# Reshaping a minibinder against Hikeshi

A glutamate sits on a loop of human Hikeshi, bringing a negative charge to the edge of a patch of methionine, phenylalanine, isoleucine and proline. This surface is the target for a helical minibinder of 83 residues, which meets it with its first two helices.

The target sequence: MFGCLVAGRLVQTAAQQVAEDKFVFDLPDYESINHVVVFMLGTIPFPEGMGGSVYFSYPDSNGMPVWQLLGFVTNGKPSAIFKISGLKSGEGSQHPFGAMNIVRTPSVAQIGISVELLDSMAQQTPVGNAAVSSVDSFTQFTQKMLDNFYNFASSFAVSQAQMTPSPSEMFIPANVVLKWYENFQRRLAQNPLFW

The starting binder: SVFYYAEELRIALEVVQRVYEHAKKNLEQGDVEKALRALQLAYKWAKIALERAQELGLTELIEEAQELIQQIEELMEKIRESQ

Computed backbone of the complex, before any changes:
């Protein structure tokens, strides 16, 4: 049904069901997390006329959960990237998770997904600048990265006929991938938003 | 592939089963409106899961989804008759 991804971590696909219409992922060591991806796994969509409101929760200085509305996922927008690095001292949002005692350790935050009517979701306002990326932005970045990689690697391609008398397989020198990686990282360091 | 889709469908049917059990508890506590809303959600997801299992030819999951749908329909009918 749902997935949660943080860069450099294994994807989580086993949300804890905390109510009929509410699902949670734990985020240990949340202070090191800048972005989180929430997405539909793709086999089971939302029912017609429904979608998911996405919340971020972290423990305050008293260990009480502070919940913030990040944004939404729907059948029409089945994935979203949320920036959470600026939210760890923010104001609480009105939320449907109640007094859930799921956050027990100081270093564990949560992503909450509440399945709701689309009309109800339309009346909600996410915390400012939390939902920096959309499906379209993530798709555009991914496509640009793939195009950049393909064009760079293709410029070094040789045919199997050039290396052997065998048929039309193409080969790439092993160092091309590393060269691409280094160039891409350099561009990203100069302009983190070049994508 | 088909193996990953089967596991996702099993997880979804487990979610549906839990919604059904919560609806039964809500009904026992007298919260008929909450029970009916939960059953309607469970029903919608169970029918979607059945459709996906049929498209993928997953016979065991088809049978499991059909059994859940029948249980949900029976409980919704009992509620309607008691009002």
């Amino acid at each position: 049904m749902f997935g949660c991804l943080v860069a450099g971590r294994l994807v989580q696909t086993a949300a804890q069901q905390v109510a009929e219409d509410k699902f949670v992922f734990d985020l240990p060591d949340y202070e090191s997390i800048n972005h989180v991806v929430v997405f539909m796994l793709g086999t089971i969509p939302f029912p017609e006329g429904m979608g998911g409101s996405v919340y971020f929760s972290y423990p305050d200085s008293n260990g009480m959960p502070v919940w913030q509305l990040l944004g939404f996922v729907t059948n029409g927008k089945p994935s979203a990237i949320f920036k959470i690095s600026g939210l760890k001292s923010g104001e609480g949002s009105q939320h449907p998770f109640g007094a859930m005692n799921i956050v027990r350790t100081p270093s564990v935050a949560q992503i909450g997904i509440s399945v709701e009517l689309l009309d109800s979701m339309a009346q909600q306002t996410p915390v400012g600048n939390a939902a920096v990326s959309s499906v379209d932005s993530f798709t555009q970045f991914t496509q640009k990265m793939l195009d950049n990689f393909y064009n760079f690697a293709s410029s070094f391609a040789v045919s199997q006929a050039q290396m052997t008398p065998s048929p039309s397989e193409m080969f790439i020198p092993a160092n091309v991938v590393l060269k691409w990686y280094e160039n891409f990282q350099r561009r990203l360091a100069q302009n983190p938003l070049f994508w | 592939s088909v193996f990953y889709y089967a596991e996702e469908l099993r997880i979804a049917l487990e979610v549906v089963q839990r919604v059904y059990e919560h609806a039964k508890k809500n009904l026992e506590q007298g919260d008929v409106e909450k029970a009916l809303r939960a059953l309607q959600l469970a029903y919608k997801w169970a029918k979607i899961a059945l459709e996906r299992a049929q498209e993928l030819g997953l016979t065991e999951l088809i049978e499991e989804a059909q059994e859940l749908i029948q249980q949900i329909e029976e409980l919704m009918e009992k509620i309607r008759e008691s009002q």

Every structure and effect on binding here is a prediction, presumably a reasonable guess but never a measurement. Each mutant is compared with its parent, the best design up to that point.

## His22→Lys

What happens with a lysine at position 22, on the binder's first helix? Predicted binding stays about the same. The histidine rests against target Glu20, the loop glutamate, whereas the lysine finds no lasting partner despite its complementary charge. The starting design remains the parent.

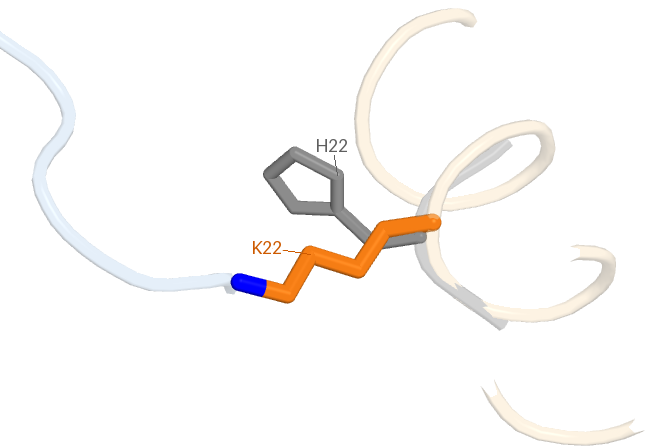
His22→Lys, with the old side chain in gray overlaid on the new pose and the new one in orange; target residues, blue in close-ups, are too distant to be drawn here. In every panel, a dashed line is a polar contact in that particular model; a bond that most other predictions lack is treated as absent in the text.

## His22→Gln

How does a neutral, polar glutamine fare in the same place? It comes out level with the parent in the prediction. Gln22 only grazes target Glu20, and binder Asn26 loses its hydrogen bond to that residue. New contacts near the binder's N-terminus bring no net gain, and the mutation is not kept.

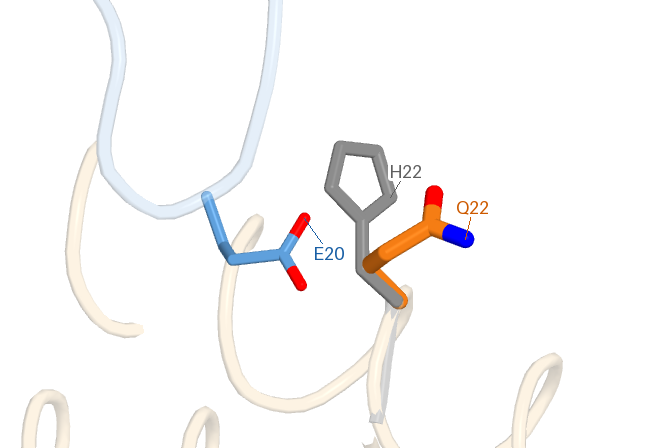
His22→Gln, overlaid beside target Glu20.

## Tyr5→Asn

Can a small amide replace the aromatic ring near the start of the first helix? This mutant is a far poorer predicted binder, and it is dropped. Tyr5 only brushes target Thr43, yet with asparagine the binder cannot be placed reliably on the target. So light a contact does not explain so large a loss. The ring may support the binder's own structure, or asparagine may suit the helix poorly.

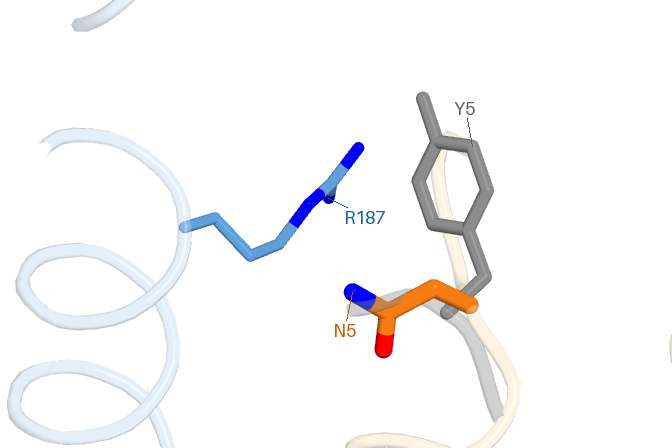
Tyr5→Asn, overlaid on the new pose, with target Arg187.

## His22→Arg

What does arginine do at position 22? It is predicted to strengthen binding, and this mutant becomes the parent. Where histidine leans on target Glu20, arginine lies against target Ala19 and donates a hydrogen bond to the backbone of Val18. The gain comes even though binder Asn26 gives up its hydrogen bond to the glutamate.

Since lysine makes no difference here, positive charge alone is an unlikely explanation. Arginine's longer reach and its flat guanidinium group, rich in hydrogen bond donors, probably matter more.

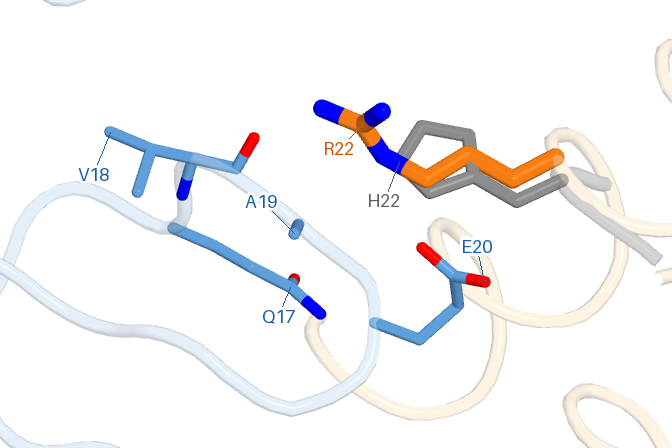
His22→Arg beside target Gln17, Val18, Ala19 and Glu20.

## Ile48→Ala

On the second helix, what follows from trimming Ile48 to alanine? The mutation is predicted to destabilize the complex severely. Ile48 nestles against target Ile44 and Pro45, a nonpolar stretch of loop, while the mutant has no dependable binding position. A methyl group is presumably too short to cover that surface, so isoleucine stays.

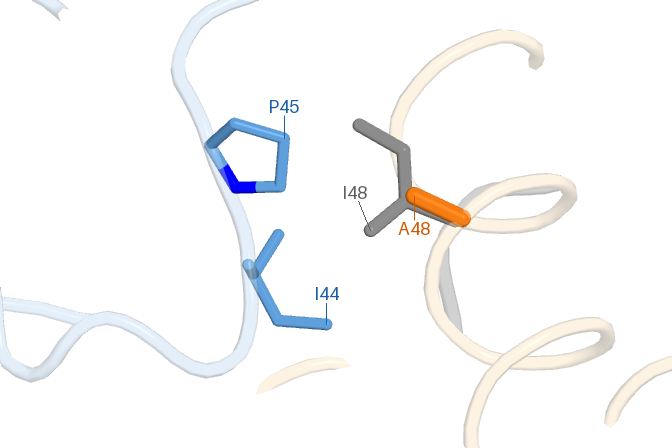
Ile48→Ala, overlaid next to target Ile44 and Pro45.

## Ala49→Met

And if the neighboring alanine grows into a methionine? The mutant is predicted to bind more weakly and is set aside. Met49 makes fuller contact with target Ile44, which alanine hardly reaches. However, binder Glu8 loses its hold on Ile44, including a backbone hydrogen bond, along with its bond to the backbone of target Met1. The added bulk may buy a nonpolar contact by displacing more useful polar ones.

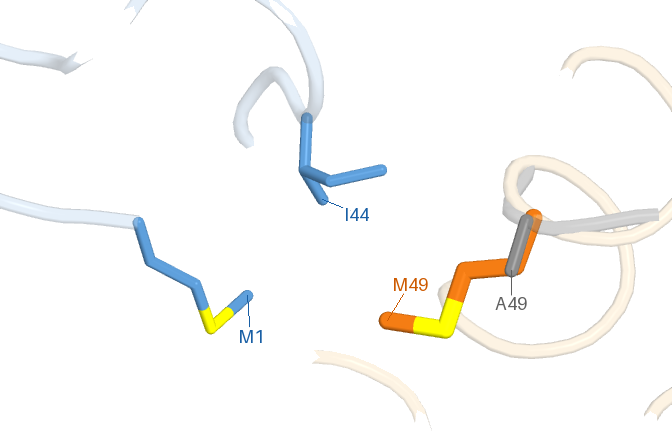
Ala49→Met, overlaid near target Met1 and Ile44.

## Asn26→Val

Back on the first helix, how does a nonpolar valine compare with Asn26? It comes out behind in the prediction, leaving the parent unchanged. The asparagine sits just within reach of target Glu20, and valine makes no consistent contact with the target. Farther off, binder Arg52 no longer rests against target Thr43. Valine has nothing to offer a carboxylate, though these small contact changes give only a tentative explanation.

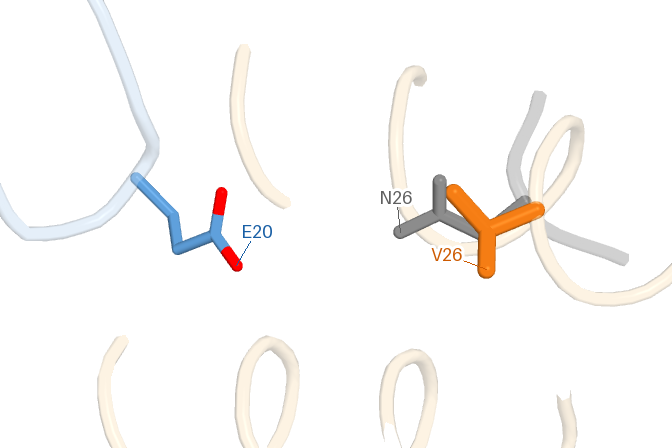
Asn26→Val, shown with target Glu20.

## Asn26→Arg

What about a long, positively charged side chain there? Arginine makes a better predicted binder and is carried forward. The marginal contact with target Glu20 becomes a salt bridge, with no other contacts changing. Arginine appears to supply the length and charge that both asparagine and valine lack.

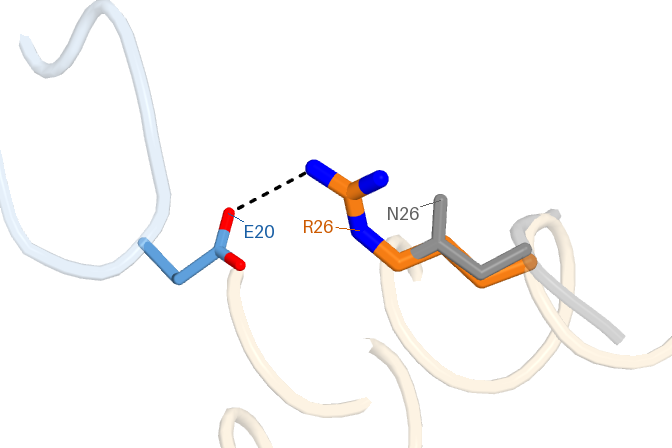
Asn26→Arg, shown with target Glu20.

## Val19→Phe

How does the interface respond to an aromatic ring at binder position 19? Phenylalanine is predicted to weaken binding sharply, and it is not kept. Val19 sits directly against target Glu20, and with the ring in its place the prediction settles on no trustworthy arrangement. The space may be too tight for such a large, rigid group.

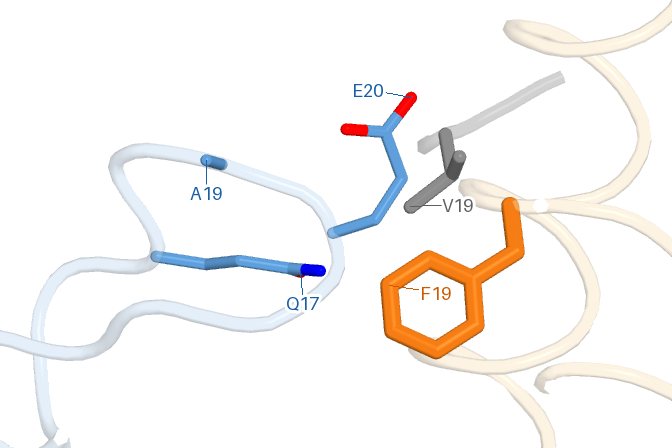
Val19→Phe near target Gln17, Ala19 and Glu20.

## Val19→Arg

With target Glu20 so close, does position 19 suit an arginine? This mutant falls far behind the parent in the prediction and is also discarded. Valine's contact with the glutamate gives way to a complex too uncertain to interpret. A nearby opposite charge is probably of little use if the side chain has no room to fit.

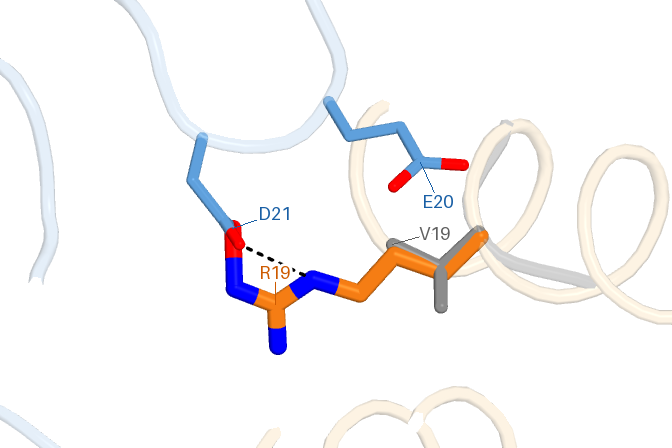
Val19→Arg, overlaid beside target Glu20 and Asp21.

## Val19→Ile

What does isoleucine, one carbon larger than valine, do here? It is predicted to bind much more tightly, giving a new parent. Ile19 lies against target Glu20 just as valine does. Elsewhere, binder Trp45 recovers a hydrogen bond to the backbone of target Pro45, also seen in the starting design, while binder Ile48 loses touch with target Ile44.

These shifts hardly account for the size of the gain. Taken together, the variants at position 19 suggest a snug space that isoleucine fills better than valine, and that phenylalanine and arginine overfill.

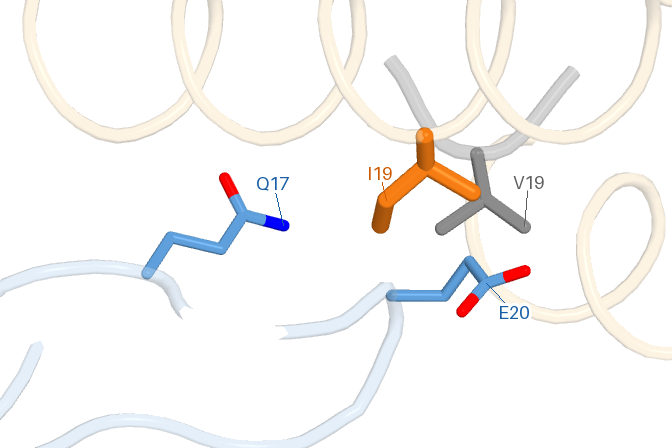
Val19→Ile near target Gln17 and Glu20.

## Leu9→Ile + Ile11→Gln

What comes of changing two residues of the first helix at once? The pair is predicted to stabilize the complex, and both mutations join the parent. Ile11 only skims target Thr13, whereas Gln11 forms hydrogen bonds to the backbone of target Met1 and Thr13. Ile9 keeps leucine's contact with target Thr43 but lets go of Ile44, which binder Ile48 touches again.

An amide is a natural partner for exposed backbone, so the new bonds are a plausible source of the gain. Neither mutation is tested alone, however, so the credit belongs to the pair.

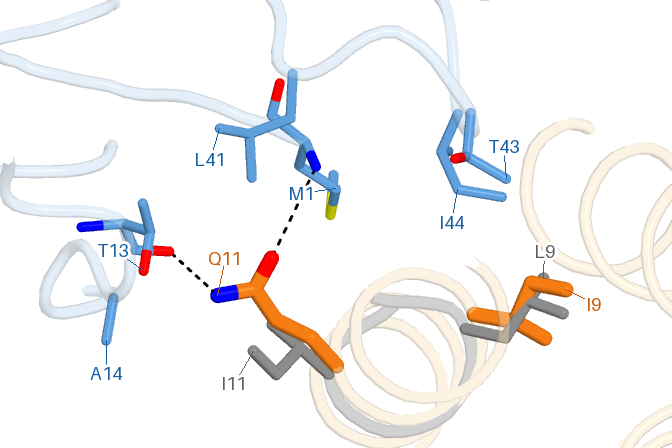
Leu9→Ile + Ile11→Gln among target Met1, Thr13, Ala14, Leu41, Thr43 and Ile44.

## Trp45→Leu

Can leucine stand in for the tryptophan on the second helix? The result is a poorer predicted binder, so tryptophan stays. Trp45 spans target Met1, Phe23, Pro47 and Val115 and donates a hydrogen bond to the backbone of Pro45. Leucine reaches only Pro47, and binder Ala12 and Val15 also lose contact with target Met1. The patch seems to need the breadth of the indole ring, and perhaps its NH group too.

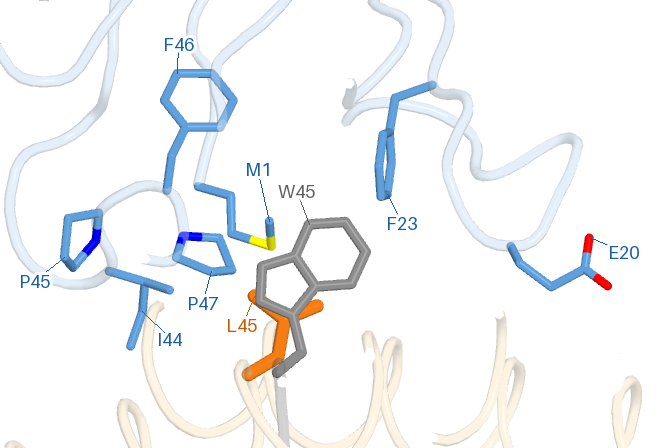
Trp45→Leu with nearby target residues, including Met1, Phe23, Pro45 and Pro47.

## Lys44→Glu

Does reversing the charge at binder position 44 matter? Predicted binding is essentially unchanged, and the parent keeps its lysine. Either side chain rests against target Pro47, suggesting that this contact relies on the carbon chain they both have. Binder Gln11 loses its bond to target Met1, while binder Tyr4 and Leu41 pick up contacts, with no net effect.

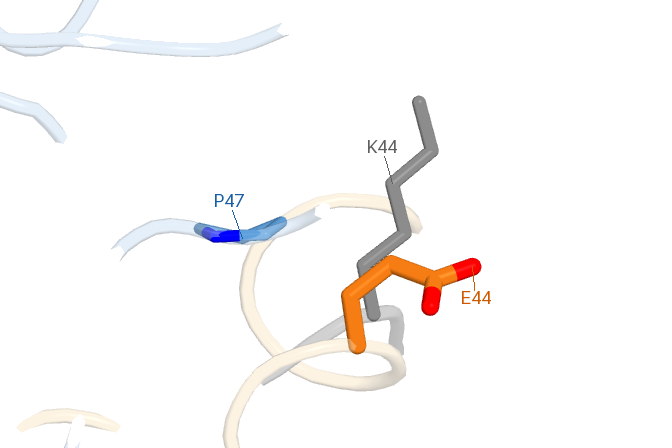
Lys44→Glu beside target Pro47.

## Leu9→Ile + Ile11→Gln + Val19→Ile + His22→Arg + Asn26→Arg

The best design of the series carries these five mutations. It is a far better predicted binder than the starting design, and its interface is modelled with confidence.

Its sequence: SVFYYAEEIRQALEVVQRIYERAKKRLEQGDVEKALRALQLAYKWAKIALERAQELGLTELIEEAQELIQQIEELMEKIRESQ

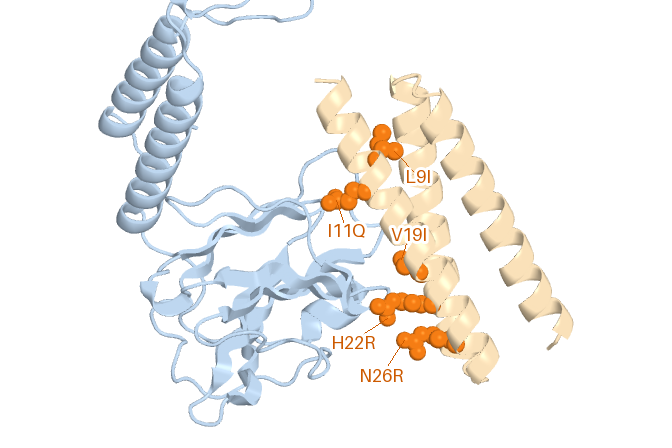
The whole complex, with Hikeshi in pale blue, the binder in pale orange and the side chains that differ from the start as orange spheres.

## What Hikeshi wants from a binder

The predictions favor substantial nonpolar side chains on the second helix: tryptophan at 45 to cover the target patch around Phe23 and Pro47, and isoleucine at 48 against target Ile44 and Pro45.

Around target Glu20, they favor a different job for each binder position. A compact, branched isoleucine at 19 fits against the glutamate, and arginine at 26 forms the salt bridge. Arginine is also preferred at 22, where in the best design it lies along target Ala19 and Glu20.

Exposed target backbone is met by polar side chains. Binder Glu8 bonds to target Met1, Thr43 and Ile44, and binder Arg52 to Thr43. Binder Gln11, favored together with Ile9, bonds to target Met1 and Thr13.

The predictions argue against shrinking binder positions 45 or 48, placing phenylalanine or arginine at 19, or using methionine at 49 or valine at 26. They tolerate either charge at binder position 44, but strongly prefer tyrosine to asparagine at 5, even though the ring's contact with the target looks minor in the starting design.